# Tuning an antibody Fv against a DUF2249 domain-containing protein

The target, a DUF2249 domain-containing protein from Pseudomonadota: MEGSDEILVDARGLAAPEPLERVMDALDTLGPGQTIRLLLHREPFPLYELLAERGYAHATHEDVEGNYVILIRSSHDPTAPPARE

The starting antibody Fv: VH: DVQLQESGPSLVKPSQTLSLTCSVTGDSDGFDPWSWIRKFPGNRLEYMGYVWYLGLIRYNPSLKSRISITRDTSKNQYYLDLNSVTTEDTATYYCANLGGDYWGQGTLVTVSA VL: DIVLTQSPATLSVTPGNSVSLSCRASQSVDNVLHWYQQKSHESPRLLIKARNRRASGIPSRFSGSGSGTDFTLSINSVETEDFGMYFCQQLKKSPYTFGGGTKLEIK

The site combines a nonpolar patch, including target Pro19, Leu20, Leu40, Phe45, Pro46 and Leu50, with the charged Arg42, Glu43, Glu49 and Glu53. At the start, CDR-H1 and CDR-H2 cover much of the patch, VH Asp29 and Asp32 pair with target Arg42, and VL meets target Glu43, Phe45 and Glu49.

Antibody residues are marked VH or VL and numbered sequentially along each chain. All structures and outcomes here are computed predictions, plausible but untested by experiment.

## VH G30P

Would VH G30P count as an affinity-maturing mutation? No, it erodes predicted affinity, so the starting Fv remains the working design.

This CDR-H1 glycine only grazes target Ala16, and proline merely brushes Leu14, Ala15 and Ala16. VH Asp29 loses its salt bridge to target Arg42, although VH Tyr102 gains a hydrogen bond there. Proline may restrict the loop's backbone while offering little packing in return.

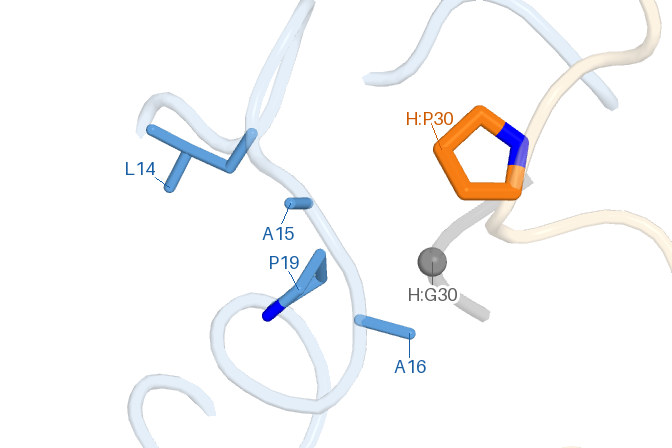
VH G30P, with the old residue in gray, the new one in orange and target Leu14, Ala15, Ala16 and Pro19 in blue. The close-ups each come from a single predicted structure, whose polar contacts are dashed; the text counts only contacts that most of the models share.

## VH L54I

Is the VH L54I variant a tighter or a looser binder than the working design? Neither: modelled affinity is about the same, and leucine stays.

In CDR-H2, leucine rests against target Leu20 and Glu21, while isoleucine keeps only Leu20. This suggests that covering Leu20 is the more important job.

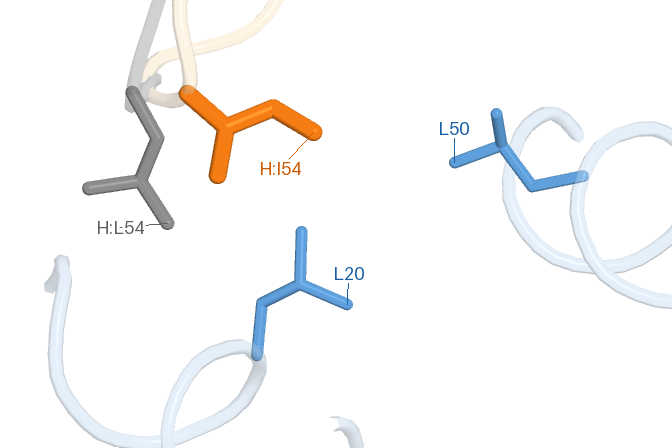
VH L54I near target Leu20 and Leu50, with the old binder laid onto the new pose.

## VH D101F

How does VH D101F compare with the working design? It probably matches it, and is not kept.

Neither aspartate nor phenylalanine at this CDR-H3 position holds a lasting contact with the target in this design, which may be why so large a chemical change matters so little.

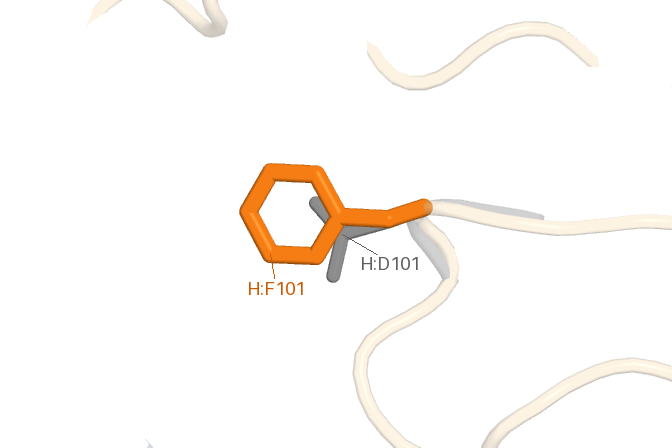
VH D101F, with the old binder laid onto the new pose and no target residue near enough to draw.

## VH D29V

Should VH D29V go into a matured antibody? Yes, it is predicted to boost binding, and it joins the working design.

The CDR-H1 aspartate forms a salt bridge with target Arg42, whereas valine lies against that residue. Arginine has a hydrocarbon stem as well as a charged tip. With VH Asp32 already nearby, a nonpolar neighbor may serve better than another acid that must shed water.

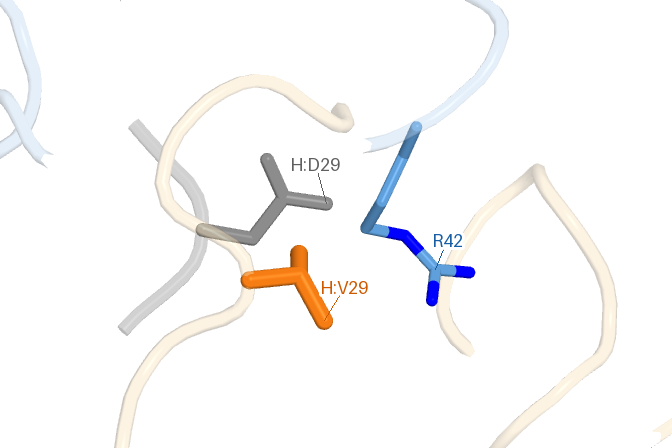
VH D29V beside target Arg42.

## VH L98V and VL V32Y

If we introduce VH L98V and VL V32Y together, should the binder improve? Yes, improvement is expected, and both are carried forward.

VH residue 98, in CDR-H3, touches target Pro46 before and after. In CDR-L1, tyrosine retains valine's contact with target Phe45, reaches Tyr48 and hydrogen-bonds to His58. Elsewhere, VH Arg58 loses its salt bridge to target Glu49. The tyrosine's ring and hydroxyl offer a plausible explanation, but this round cannot separate the two mutations.

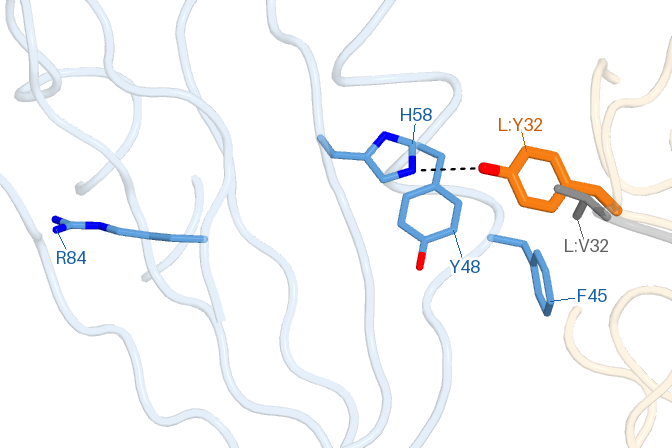
VL V32Y with target Phe45, Tyr48, His58 and Arg84.

## VH D101K

Does VH D101K mature affinity? No, computed affinity falls, and aspartate stays.

In the current working design, VH Asp101 forms a salt bridge with target Arg42, so its role has changed since the phenylalanine round. Lysine finds no stable partner, and its charge is presumably unwelcome near arginine. VH Asp27 and Asp32 pick up salt bridges to Arg42, apparently without making up the loss.

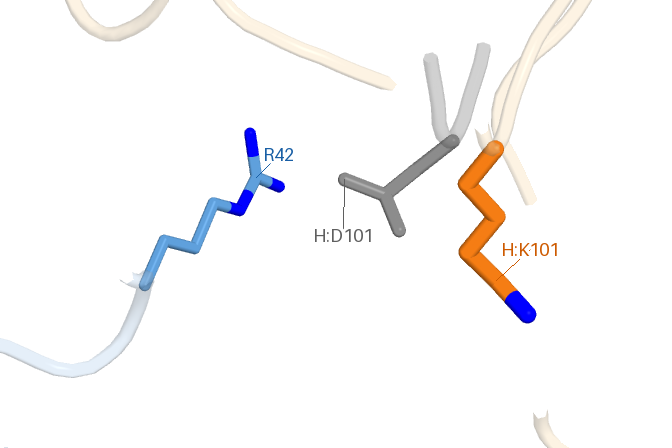
VH D101K with target Arg42.

## VL R53K

Does VL R53K make a tighter or a looser binder? Tighter, by prediction, and it enters the working design.

The CDR-L2 arginine pairs with target Glu43 and leans on Tyr68. Lysine gives up Tyr68 but bridges Glu43 and Glu62, while VH Asp32 regains its salt bridge to target Arg42. The charge is unchanged, so lysine's compact tip may simply fit better between these acids.

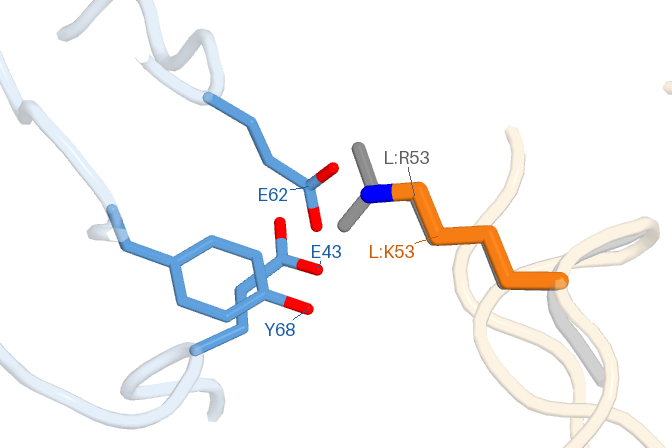
VL R53K with target Glu43, Glu62 and Tyr68.

## VL D30S

How does VL D30S fare against the working design? It probably performs about equally, so nothing changes.

This CDR-L1 position makes no persistent target contact as aspartate or serine, leaving little apparent scope for gain or loss.

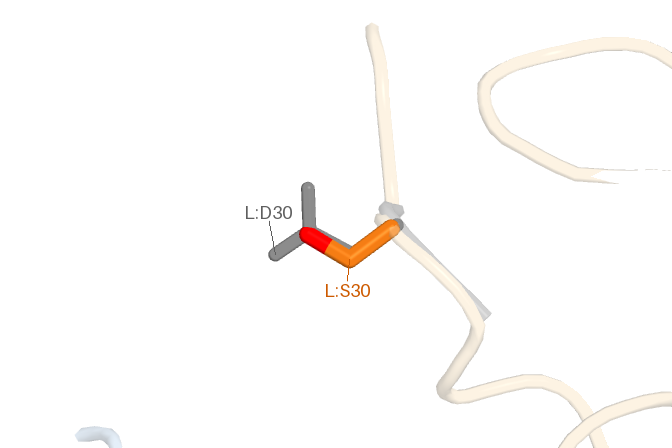
VL D30S, with no target residue close enough to show.

## VH D101Q

Is VH D101Q worth including in affinity maturation? No, it undermines predicted binding and is left out.

Glutamine still touches target Arg42 but, being neutral, cannot replace the salt bridge. VH Asp32 also stops packing against Arg42, and VH Leu56 leaves target Leu50. Contact alone seems a poor substitute for charge here.

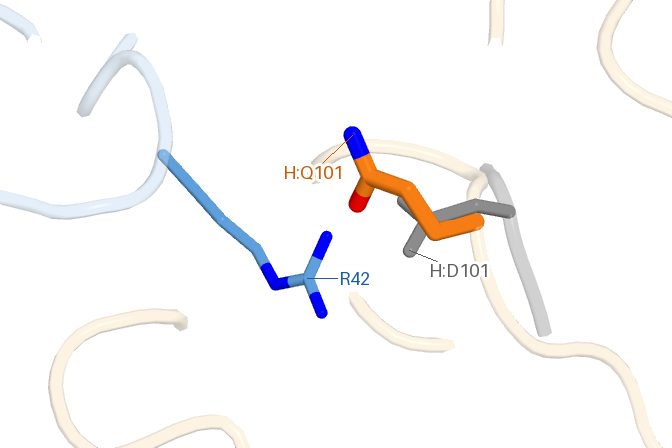
VH D101Q beside target Arg42.

## VH L56K

Should we expect VH L56K to improve the binder? No, expect a steep decline, so leucine is retained.

The CDR-H2 leucine sits against target Leu50. Lysine touches Leu20 and Met24 as well, but brings its positive charge close to target Arg54, and VH Asp32 loses its hold on target Arg42. Repulsion and the cost of placing a charge among nonpolar residues probably outweigh the added contact.

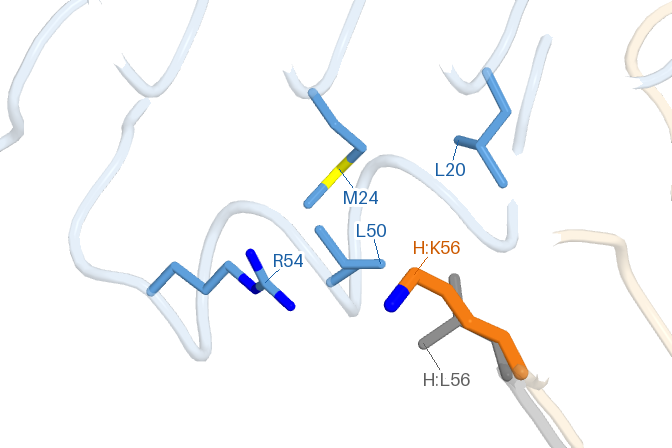
VH L56K with target Leu20, Met24, Leu50 and Arg54.

## VH D101S

Would VH D101S be an affinity-maturing change? No, modelled affinity drops, and the mutation is discarded.

Serine loses the salt bridge to target Arg42 without forming another contact, and VH Asp32 disengages from Arg42 too. Lysine, glutamine and serine together suggest that the negative charge matters once this bridge has formed.

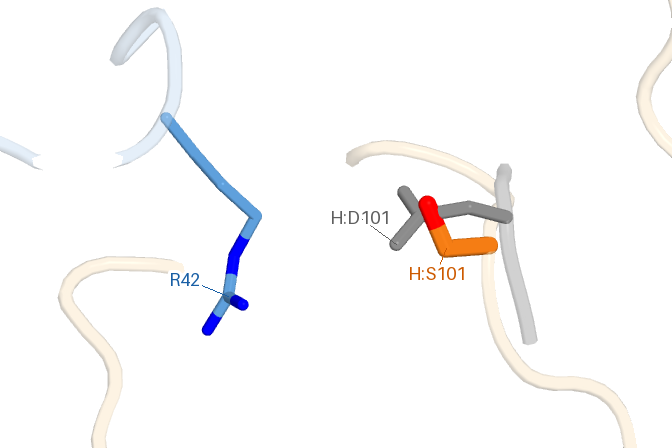
VH D101S with target Arg42.

## VH G30A and VH R58F

With VH G30A and VH R58F, is binding tighter or looser? It is predicted to be looser, and neither is kept.

Alanine settles against target Ala15 and Ala16, where glycine only skims Ala16. In CDR-H2, phenylalanine forfeits arginine's salt bridge to target Glu53 and finds no replacement. The bridge from VH Asp101 to target Arg42 also disappears. Lost charge pairing may outweigh the new packing, though neither mutation can be blamed alone.

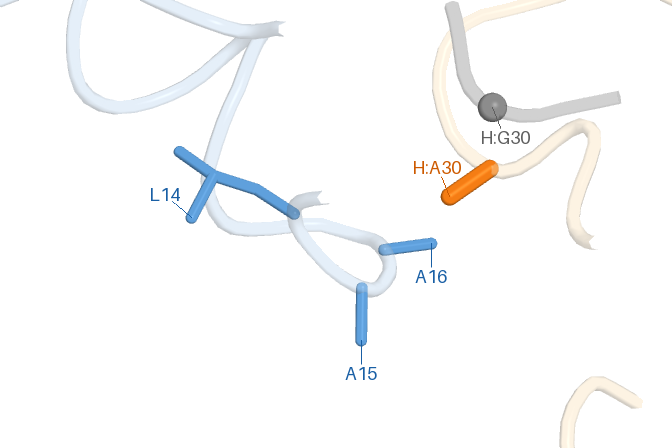
VH G30A with target Leu14, Ala15 and Ala16.

## VH L54S

How does VH L54S affect the binder? It probably underperforms the working design, which stands.

Leucine covers target Leu20 and Glu21, while serine hardly reaches Leu20. Since isoleucine is tolerated, the position appears to need nonpolar bulk more than one exact shape.

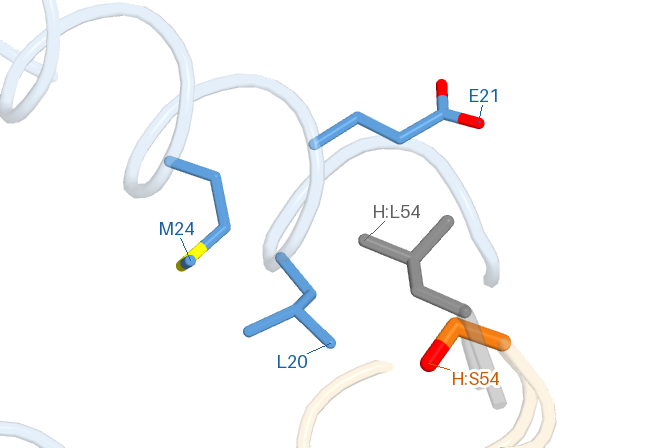
VH L54S with target Leu20, Glu21 and Met24.

## VH D32Y

Should VH D32Y be taken forward? No, it is predicted to weaken binding severely.

The CDR-H1 aspartate both lies against target Arg42 and pairs with its charge. Tyrosine contacts target Leu40 and Arg42 and hydrogen-bonds to the backbone of His41 and Arg42. However, the pose shifts, and VH Phe31 comes away from target Val23, Pro44 and Leu47. Accommodating the ring seems to cost both the salt bridge and its neighbor's fit.

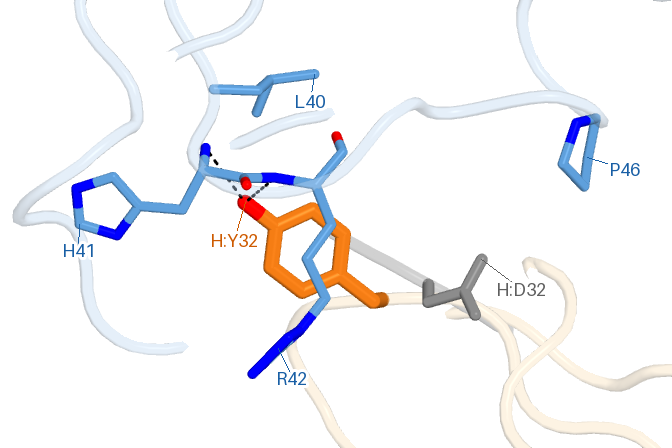
VH D32Y with target Leu40, His41, Arg42 and Pro46.

## VH F31V

If we introduce VH F31V, should the binder get better? No, a decline is expected, and phenylalanine stays.

This CDR-H1 ring nestles among target Pro19, Leu20, Val23, Leu40, Pro44 and Leu47. Valine reaches only Pro19. It is suitably nonpolar but probably too short to fill the pocket.

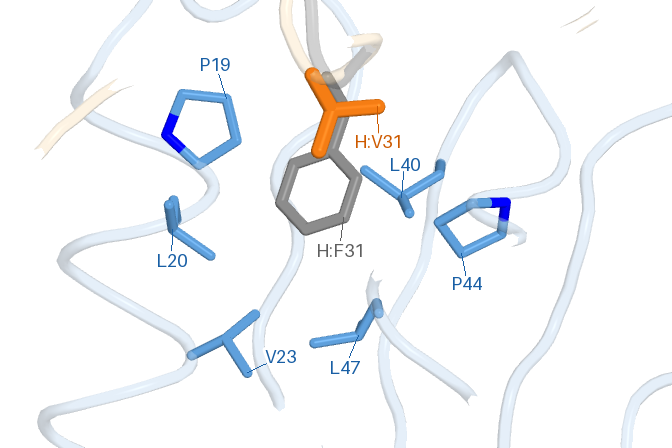
VH F31V with target Pro19, Leu20, Val23, Leu40, Pro44 and Leu47.

## VH V98S

Does VH V98S count as affinity maturation? No, predicted affinity stays flat, and valine remains.

Both side chains touch target Pro46. With serine, VH Tyr50 and VL Tyr96 also close on that proline, while VH Asp32 lets go of target Arg42. These changes may offset one another.

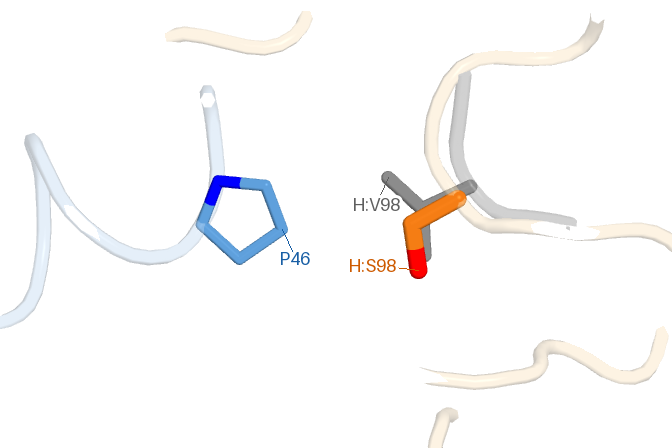
VH V98S beside target Pro46.

## VH F31K

Is the VH F31K variant tighter or looser than the working design? Far looser in the prediction, so it is set aside.

Lysine abandons phenylalanine's nonpolar pocket and lies against target Leu14. The pose moves, separating VH Leu56 from target Leu50 and breaking the salt bridge from VH Asp101 to target Arg42. The pocket likely cannot accept a charge, which would explain why lysine fares worse than valine.

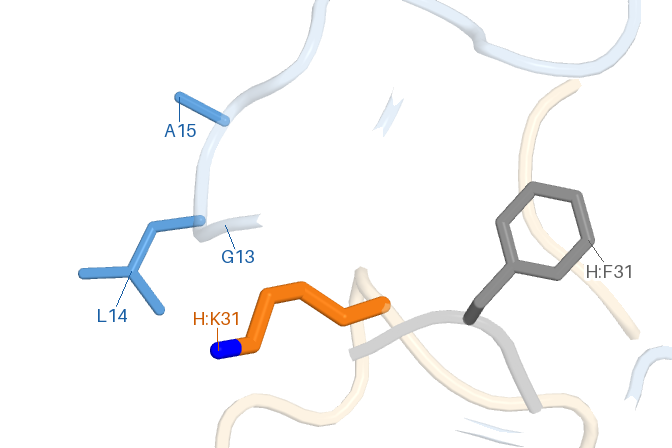
VH F31K near target Gly13, Leu14 and Ala15, with the old binder laid onto the new pose.

## VH V29W and VH F31W

How do VH V29W and VH F31W together compare with the working design? They probably underperform it, and neither is adopted.

VH Val29 by now only brushes target Arg42, whereas tryptophan contacts Gly13, His41 and Arg42 and makes a backbone-to-backbone hydrogen bond with Ala16. VH Trp31 keeps target Pro19, Leu40 and Pro44 but loses Leu20, Val23 and Leu47. VH Asp101 also loses its salt bridge. The larger ring may seat poorly in the pocket, although the paired mutations leave the cause open.

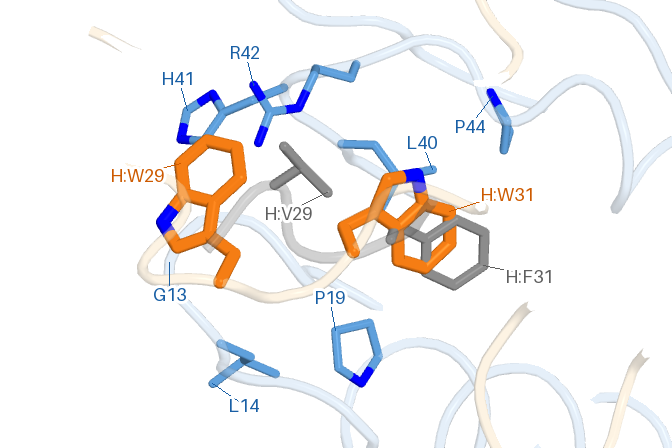
VH V29W and F31W with target Gly13, Leu14, Pro19, Leu40, His41, Arg42 and Pro44.

## The resulting design

The best design carries VH D29V, VH L98V, VL V32Y and VL R53K. It is predicted to be far better than the start, with a confidently modelled interface.

Its sequence: VH: DVQLQESGPSLVKPSQTLSLTCSVTGDSVGFDPWSWIRKFPGNRLEYMGYVWYLGLIRYNPSLKSRISITRDTSKNQYYLDLNSVTTEDTATYYCANVGGDYWGQGTLVTVSA VL: DIVLTQSPATLSVTPGNSVSLSCRASQSVDNYLHWYQQKSHESPRLLIKARNKRASGIPSRFSGSGSGTDFTLSINSVETEDFGMYFCQQLKKSPYTFGGGTKLEIK

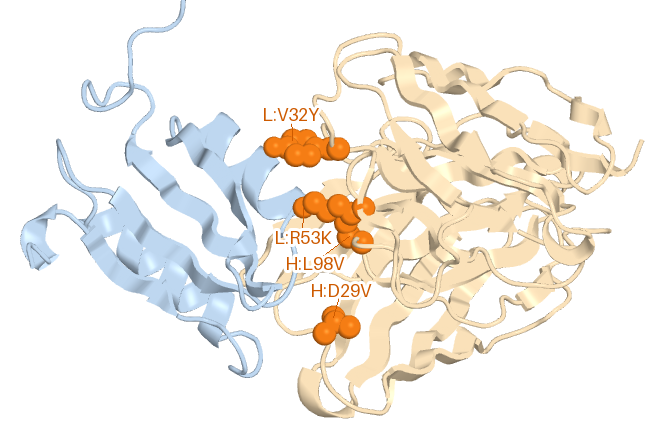
The final complex, with the target in pale blue, the binder in pale orange and side chains that differ from the start as orange spheres.

## What this target wants from a binder

The predictions favor a well-fitted nonpolar core. VH Phe31 fills the pocket around target Pro19, Val23, Leu40 and Leu47. VH position 54 suits leucine or isoleucine against target Leu20, and VH Leu56 covers target Leu50. VH Pro33 and Trp52, never varied, meet target Pro46, where VH position 98 accepts valine or serine. VL Tyr32 spans target Phe45, Tyr48 and His58, though its benefit is seen only alongside VH L98V.

Around that core, the predictions favor complementary charge. Target Arg42 is best served by aspartates at VH 32 and 101, with valine preferred to another acid at VH 29. Lysine at VL 53 suits target Glu43 and Glu62, and VH Arg58 pairs with target Glu53.

They disfavor lysine at VH 31, 56 or 101, small side chains at VH 31 or 54, a bulky ring at VH 32, proline at VH 30, and removing the charge of VH Asp101 once it engages Arg42. Added contact is not expected to help when it unseats VH Phe31 or brings like charges together.